# A minibinder against a RES domain-containing protein

The binder covers a surface of the RES domain-containing protein that is built mostly from loops and short stretches of strand. Exposed backbone groups lie there among aromatic rings, small nonpolar side chains and several charged residues. The binder has 64 residues and three helices. All structures and binding outcomes described here come from computation, not from measurement.

Target sequence: MIGTNEAYLYHGSPVKTQVLKPNQAVDTAFKEGCQLAVYATSNKNMAICFALGCIPDDENYERTMMPEYGDKMVFKNCHPNYGGKGYLYCLDKNKFVHAMGSQWVCYEEVIPEEVIEINVDDYLDLCIIERE

Starting binder sequence: DMELFLKNLRRKLKKKGARTKEEAIEVGQAAIFQRFGSPNNVSPEAMAQIVAFMEDFLEEVRKQ

Computed backbone of the complex, before any changes:
Amino acid sequence: MIGTNEAYLYHGSPVKTQVLKPNQAVDTAFKEGCQLAVYATSNKNMAICFALGCIPDDENYERTMMPEYGDKMVFKNCHPNYGGKGYLYCLDKNKFVHAMGSQWVCYEEVIPEEVIEINVDDYLDLCIIERE
Amino acid sequence: DMELFLKNLRRKLKKKGARTKEEAIEVGQAAIFQRFGSPNNVSPEAMAQIVAFMEDFLEEVRKQ
Repeated sequence: MIGTNEAYLYHGSPVKTQVLKPNQAVDTAFKEGCQLAVYATSNKNMAICFALGCIPDDENYERTMMPEYGDKMVFKNCHPNYGGKGYLYCLDKNKFVHAMGSQWVCYEEVIPEEVIEINVDDYLDLCIIERE
Repeated sequence: DMELFLKNLRRKLKKKGARTKEEAIEVGQAAIFQRFGSPNNVSPEAMAQIVAFMEDFLEEVRKQ
């Protein structure tokens, strides 16, 4: 079990990277409405679930975290990347500004304080798989 | 694969009845978080593809 550190915020990804970069929509349609930022969450379990990946079964897929399920991610018509790896990035909270709820943002590149490689199969109890 | 993502995004845009940039951004942001966990997990090339797709969608709606 990965421990919690109050000095950290978390970013989960199925892809390994050395640096987290602000993403930018370069088109005028999104430029005014898109926030050029690195996104992080105080909800560690949410970040872990995003690190597990999402493999659509078809175009009707949905993936959502529902409060009534106790920090579990519901995969409808999709599944986590079974047998794969994901990455939990532990980020310095002092570099971020609180946005809304558990969401925090930093407008510059962020070098993670720690990168934890996780095995997807070790966290399947955080997943609820639903098929229609 | 971006094909399934874009098909899924089109369904969401149509279901919402998105007609403005603001509405499309709201739907697109939610779809990106749902599929990838964060915009930071989307490559610049894929993001450009998503943006172009949503612009094309809005132009189609405007011409109808």

At the start, helix 1 and the end of helix 2 lie along the target from C54 to R63. The loop after helix 2 meets target H11, S13, N23 and Y39, while helices 2 and 3 both reach target F30. Each mutant is made from the running best and compared with it, and swap positions always refer to the binder.

## 1. Position 42

Swapping V to Y at position 42 is predicted to be deleterious. V42 sits in the binder's loop, where its backbone hydrogen-bonds to target N23. The mutant cannot be placed reliably on the target, so its contacts are unknown. The larger ring may disturb the shape of the loop.

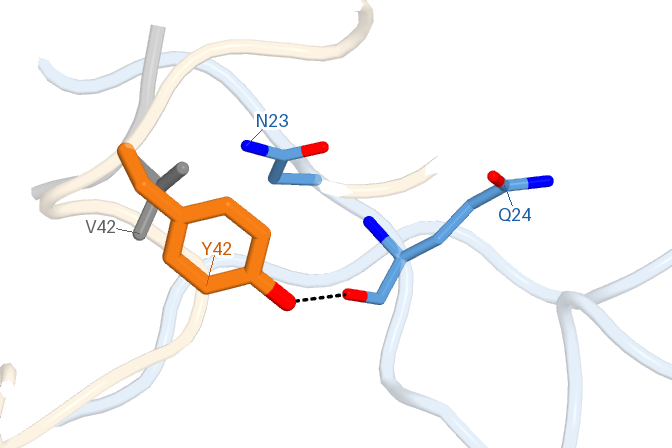
V to Y at position 42, with the old side chain in gray, the new one in orange and target N23 and Q24 in blue. Dashes in these pictures mark polar contacts in a single prediction; the text counts only contacts that most of the models share.

## 2. Positions 8, 37 and 40

This mutant combines N to Y at position 8, G to Y at position 37 and N to D at position 40, and computed binding goes down sharply. In helix 1, N8 hydrogen-bonds to the backbone of target E59 and Y61. In the loop, G37 only grazes target F50 and R63, while N40 bonds to the backbone of target K21, A37 and Y39.

No dependable bound arrangement emerges for the mutant. Aspartate lacks asparagine's hydrogen-bond donor and the tyrosines add bulk, but the loss cannot be assigned to any one swap.

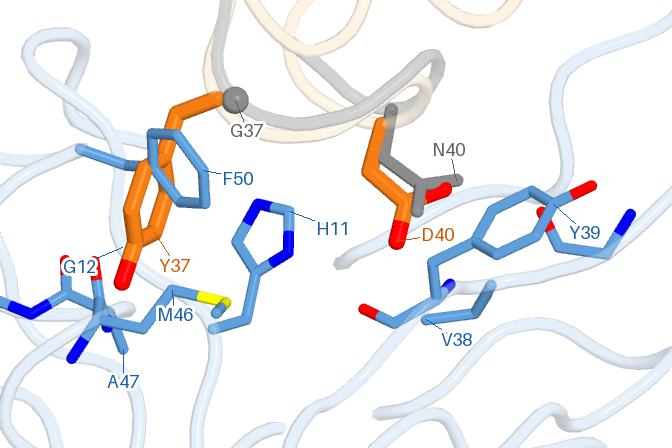
N to D at position 40 and G to Y at position 37, laid onto the earlier design's pose near target H11, A37, Y39 and F50.

## 3. Position 55

The swap of E to D at position 55 is predicted to be neutral. E55, in helix 3, lies near the similarly charged target D27, whereas the shorter aspartate makes no lasting contact. Binder E22 now approaches target E32, so one repulsion may simply replace another.

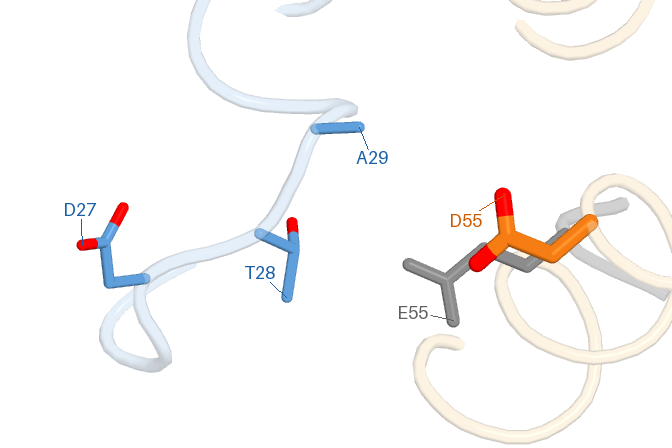
E to D at position 55, beside target D27, T28 and A29.

## 4. Position 39

With P to F at position 39, the modelled interaction gets weaker. The loop proline rests against target Y39 and makes a backbone hydrogen bond to target N23. Phenylalanine keeps the Y39 contact and reaches target A25, but the hydrogen bond disappears. Proline's rigidity probably helps position the backbone for that bond.

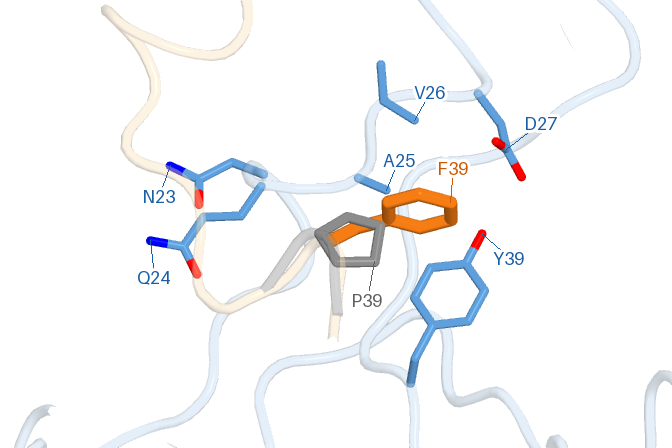
P to F at position 39, with target N23, A25 and Y39.

## 5. Position 47

Computed binding holds steady after M to L at position 47. The methionine in helix 3 only brushes target Q24. Leucine settles against target N23, and binder V51 picks up target T28, but this extra packing appears to add little.

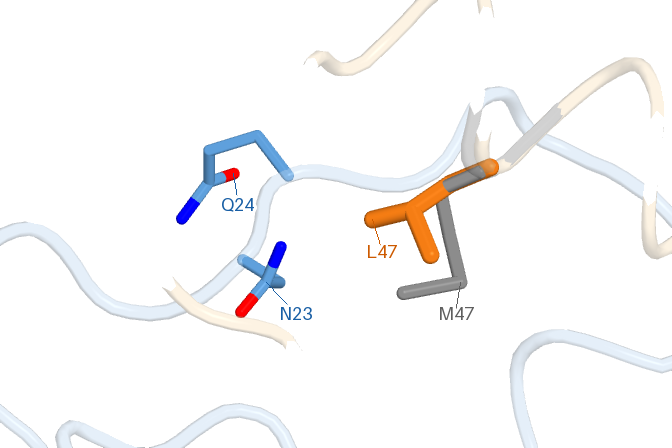
M to L at position 47, near target N23 and Q24.

## 6. Position 54

Changing M to R at position 54 is predicted to be neutral. This helix 3 residue gives up its contact with the ring of target F30 and forms a salt bridge with target D27. The ion pair may be worth about as much as the lost packing.

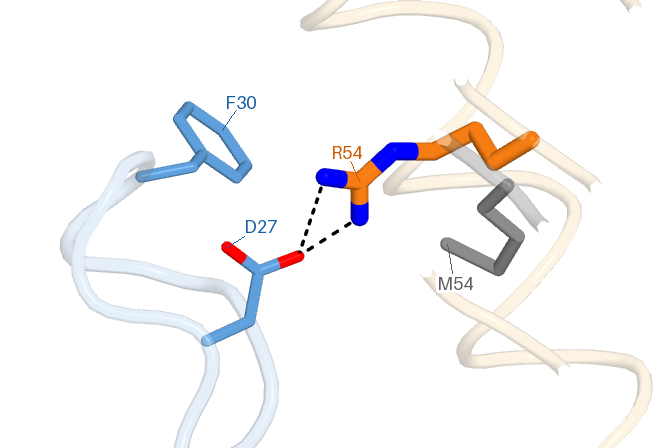
M to R at position 54, with target D27 and F30.

## 7. Positions 8, 30 and 54

Together, N to S at position 8, A to N at position 30 and M to L at position 54 make the modelled interaction weaker. Beforehand, binder N8 bonds to the backbone of target E59 and Y61, A30 in helix 2 has no consistent partner, and binder M54 leans on target F30. The mutant's placement is uncertain, so contacts cannot show which swap is responsible.

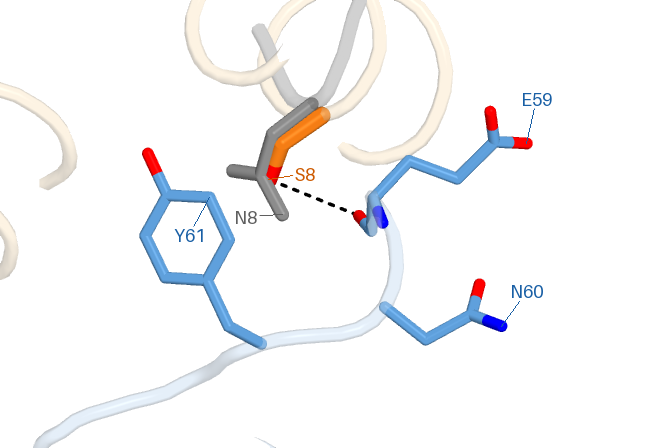
N to S at position 8, near target E59, N60 and Y61.

## 8. Position 55

After E to N at position 55, the modelled interaction is about as strong as before. Asparagine removes the negative charge near target D27 and touches target F30. Since neither shortening nor neutralizing this side chain helps, the original repulsion is probably mild.

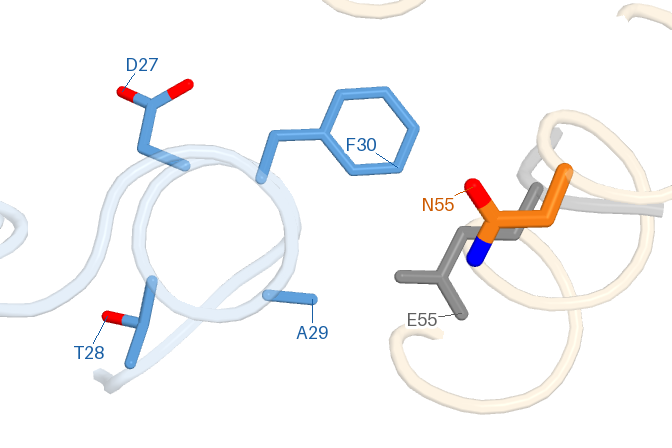
E to N at position 55, alongside target D27 through F30.

## 9. Position 8

On its own, N to S at position 8 is predicted to be deleterious. Serine keeps the hydrogen bond to the backbone of target E59 but loses the one to Y61. Target E62 also loses its salt bridge with binder K12 and its hydrogen bond with binder Q34. Asparagine's longer amide may bridge this target loop in a way that keeps the neighboring contacts aligned. The starting design remains the running best.

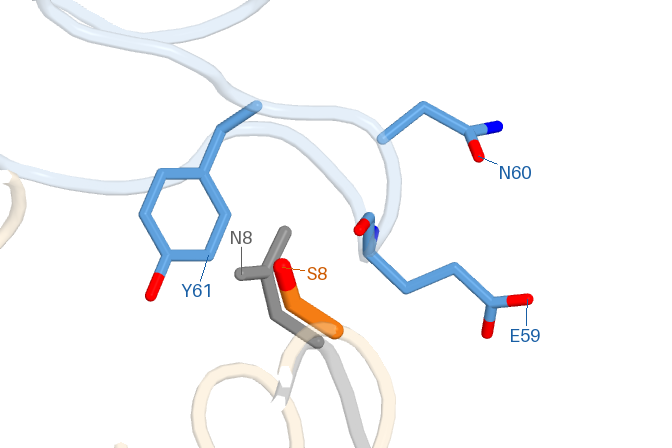
N to S at position 8, with target E59 through Y61.

## 10. Positions 1, 15 and 29

With D to S at position 1, K to E at position 15 and Q to F at position 29, computed binding goes up. Positions 1 and 15 have no persistent target contact before or after. In helix 2, Q29 hardly reaches target Y39, whereas F29 lies against target C34. Binder M47 also gains contact with target N23.

The new nonpolar packing is a plausible cause, although no mutant isolates it. All three swaps are carried forward.

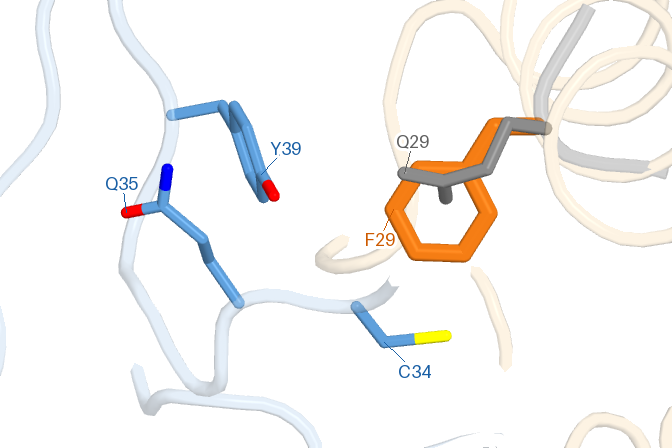
Q to F at position 29, with target C34, Q35 and Y39.

## 11. Position 51

Swapping V to L at position 51 leaves computed binding essentially unchanged. The valine in helix 3 already touches target F30, and leucine extends the contact to target C34. That may add little because binder F29 already covers C34. Valine stays.

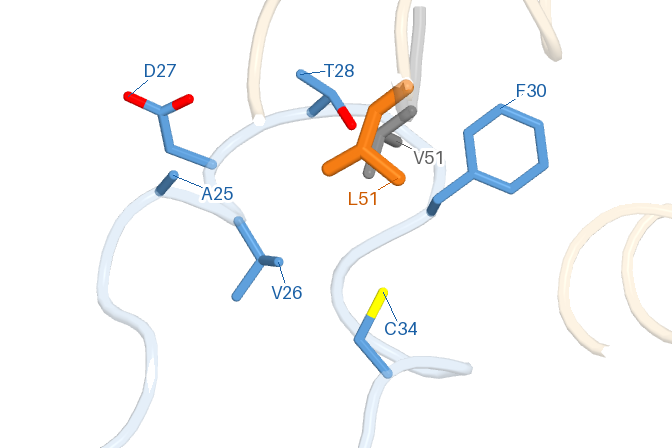
V to L at position 51, near target D27, F30 and C34.

## 12. Position 35

The swap of R to L at position 35 is predicted to be beneficial. At the end of helix 2, arginine hydrogen-bonds to the backbone of target C54 and lies against target P56 and Y61. Leucine gives up that bond and nestles against C54, P56 and Y61, keeping its own backbone bond to target R63.

This largely nonpolar patch probably suits a compact hydrophobic side chain better than a charged one, which is costly to remove from water. L35 joins the running best.

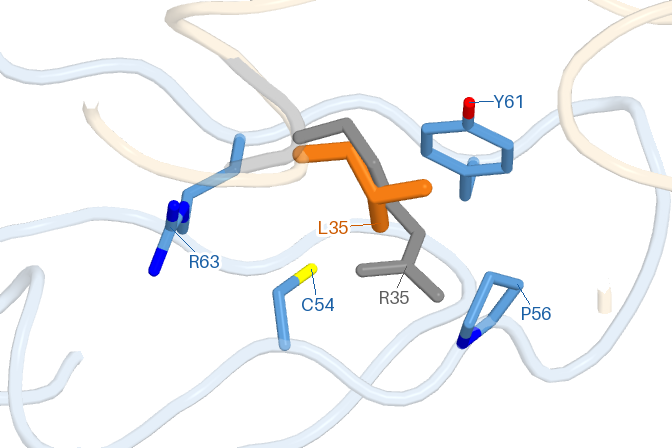
R to L at position 35, among target C54, P56, Y61 and R63.

## 13. Position 38

With S to R at position 38, the modelled interaction gets much weaker. The loop serine only skims target H11 and Y39. Arginine presses against both, while binder M47 loses touch with target N23. A long, charged side chain may crowd the loop, so closer contact need not mean a better fit.

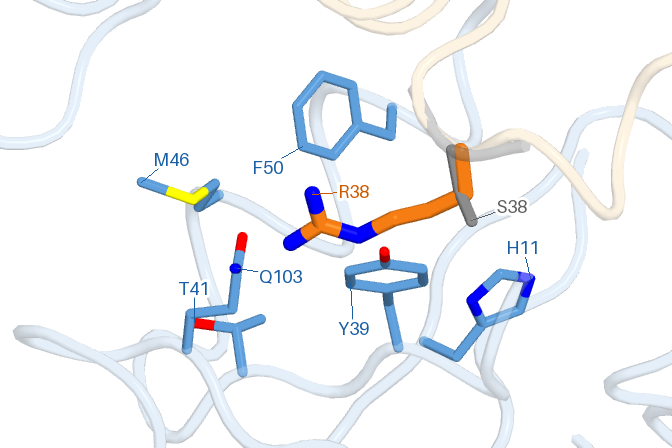
S to R at position 38, with target H11, Y39, F50 and Q103.

## 14. Position 41

Changing N to H at position 41 is predicted to be strongly deleterious. In the loop, N41 hydrogen-bonds to target H11, S13 and the backbone of G12. Histidine retains the bonds to H11 and S13 but not to G12.

Despite some new contacts elsewhere, binder N40 loses target V38, and binder V42 and M47 lose target N23. The bulkier ring seems to shift the loop from its seat.

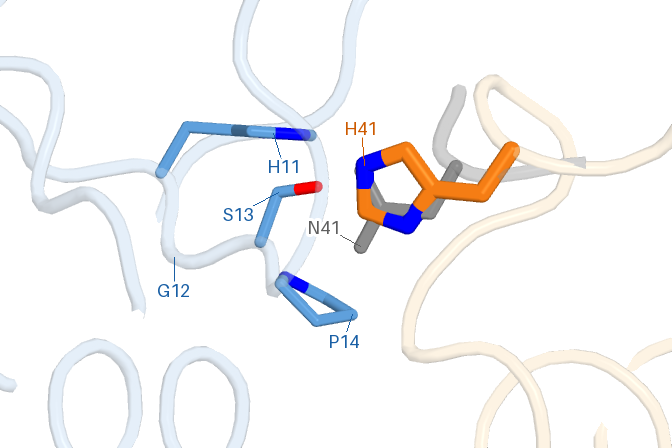
N to H at position 41, beside target H11, G12, S13 and P14.

## 15. Position 41

After N to D at position 41, computed binding goes down. Aspartate still bonds to target H11 and S13, but the bond to the G12 backbone is gone, as is binder M47's contact with target N23. Aspartate is nearly the same shape as asparagine, which suggests that the amide's donor group or its neutrality matters here.

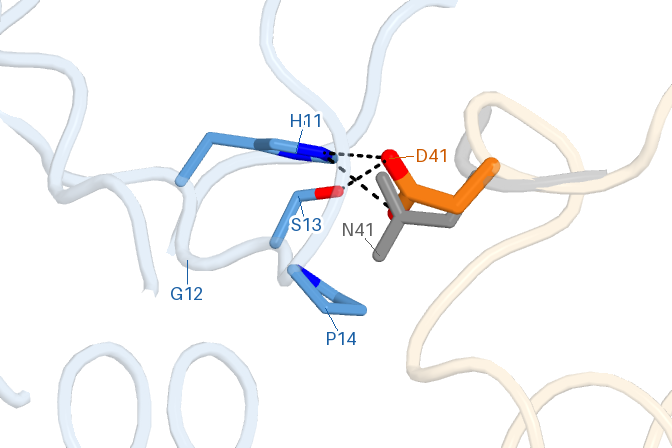
N to D at position 41, with target H11 through P14.

## 16. Position 25

Swapping I to Y at position 25 makes the modelled interaction stronger. Both side chains reach from helix 2 to target F30, so the contacts alone do not explain the gain. Tyrosine may offer a broader, ring-against-ring fit. Y25 is carried forward.

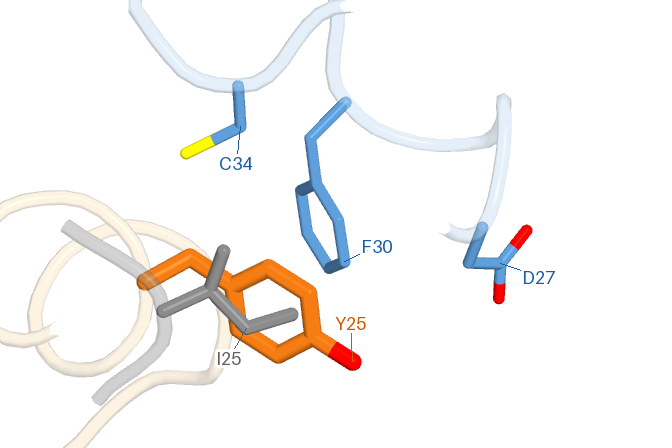
I to Y at position 25, near target D27, F30 and C34.

## 17. Position 41

The swap of N to L at position 41 sends computed binding down steeply. Leucine touches target S13 and V15, but its side chain cannot hydrogen-bond to H11, G12 or S13. Binder N40 also loses its packing against target H11 and V38 and its bond to the backbone of target Y39. Taken with histidine and aspartate, this suggests that the site needs both the size and the bonding pattern of asparagine.

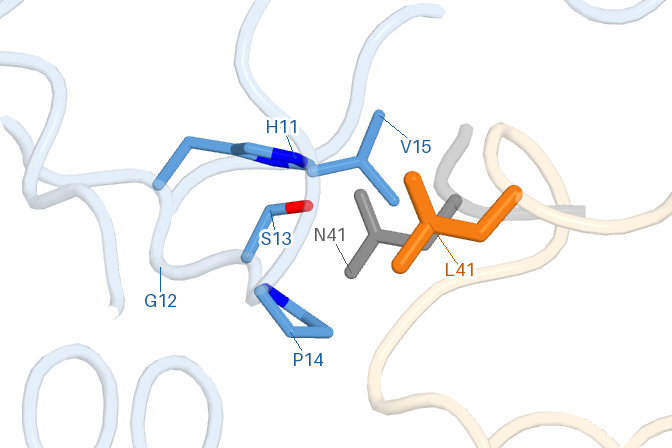
N to L at position 41, with target H11, G12, S13 and V15.

## The final design

The overall best is mutant 16, whose predicted binding is far stronger than that of the starting design and whose interface is modelled with confidence. It carries S1, E15, Y25, F29 and L35.

Final binder sequence: SMELFLKNLRRKLKEKGARTKEEAYEVGFAAIFQLFGSPNNVSPEAMAQIVAFMEDFLEEVRKQ

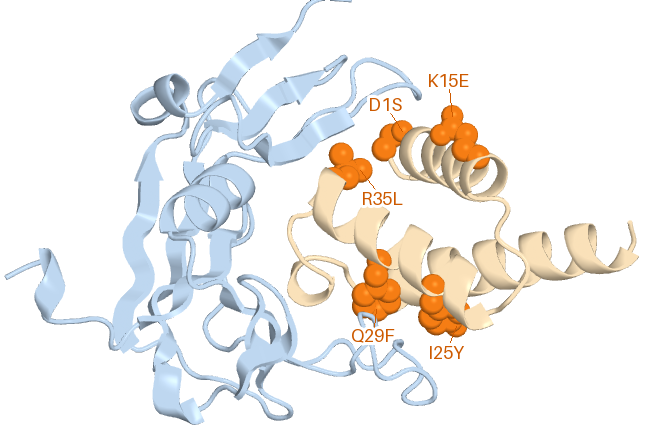
The final complex, with the target in pale blue, the binder in pale orange and the side chains that differ from the start as orange spheres.

## What this target wants from a binder

The predictions favor amides where the target exposes its backbone. Binder N8 bridges target E59 and Y61, and binder N41 bonds along target H11 to S13. Binder N40 appears to play a similar role, though it is never swapped alone. Around it, the loop does best with small S38, rigid P39 and compact V42. Binder R11, K12 and Q34 supply charged and polar partners for target E62.

On the nonpolar patches, the predictions favor leucine at position 35, against target C54, P56 and Y61, and tyrosine at position 25, against target F30. Phenylalanine at position 29, against target V26 and C34, fits this pattern, although its separate contribution is unknown.

In helix 3, the single swaps at positions 47, 51, 54 and 55 are tolerated without predicted gain. The changes to avoid are bulky side chains in the loop from position 38 to 42, a shorter side chain at position 8, and the loss of the amide at position 41.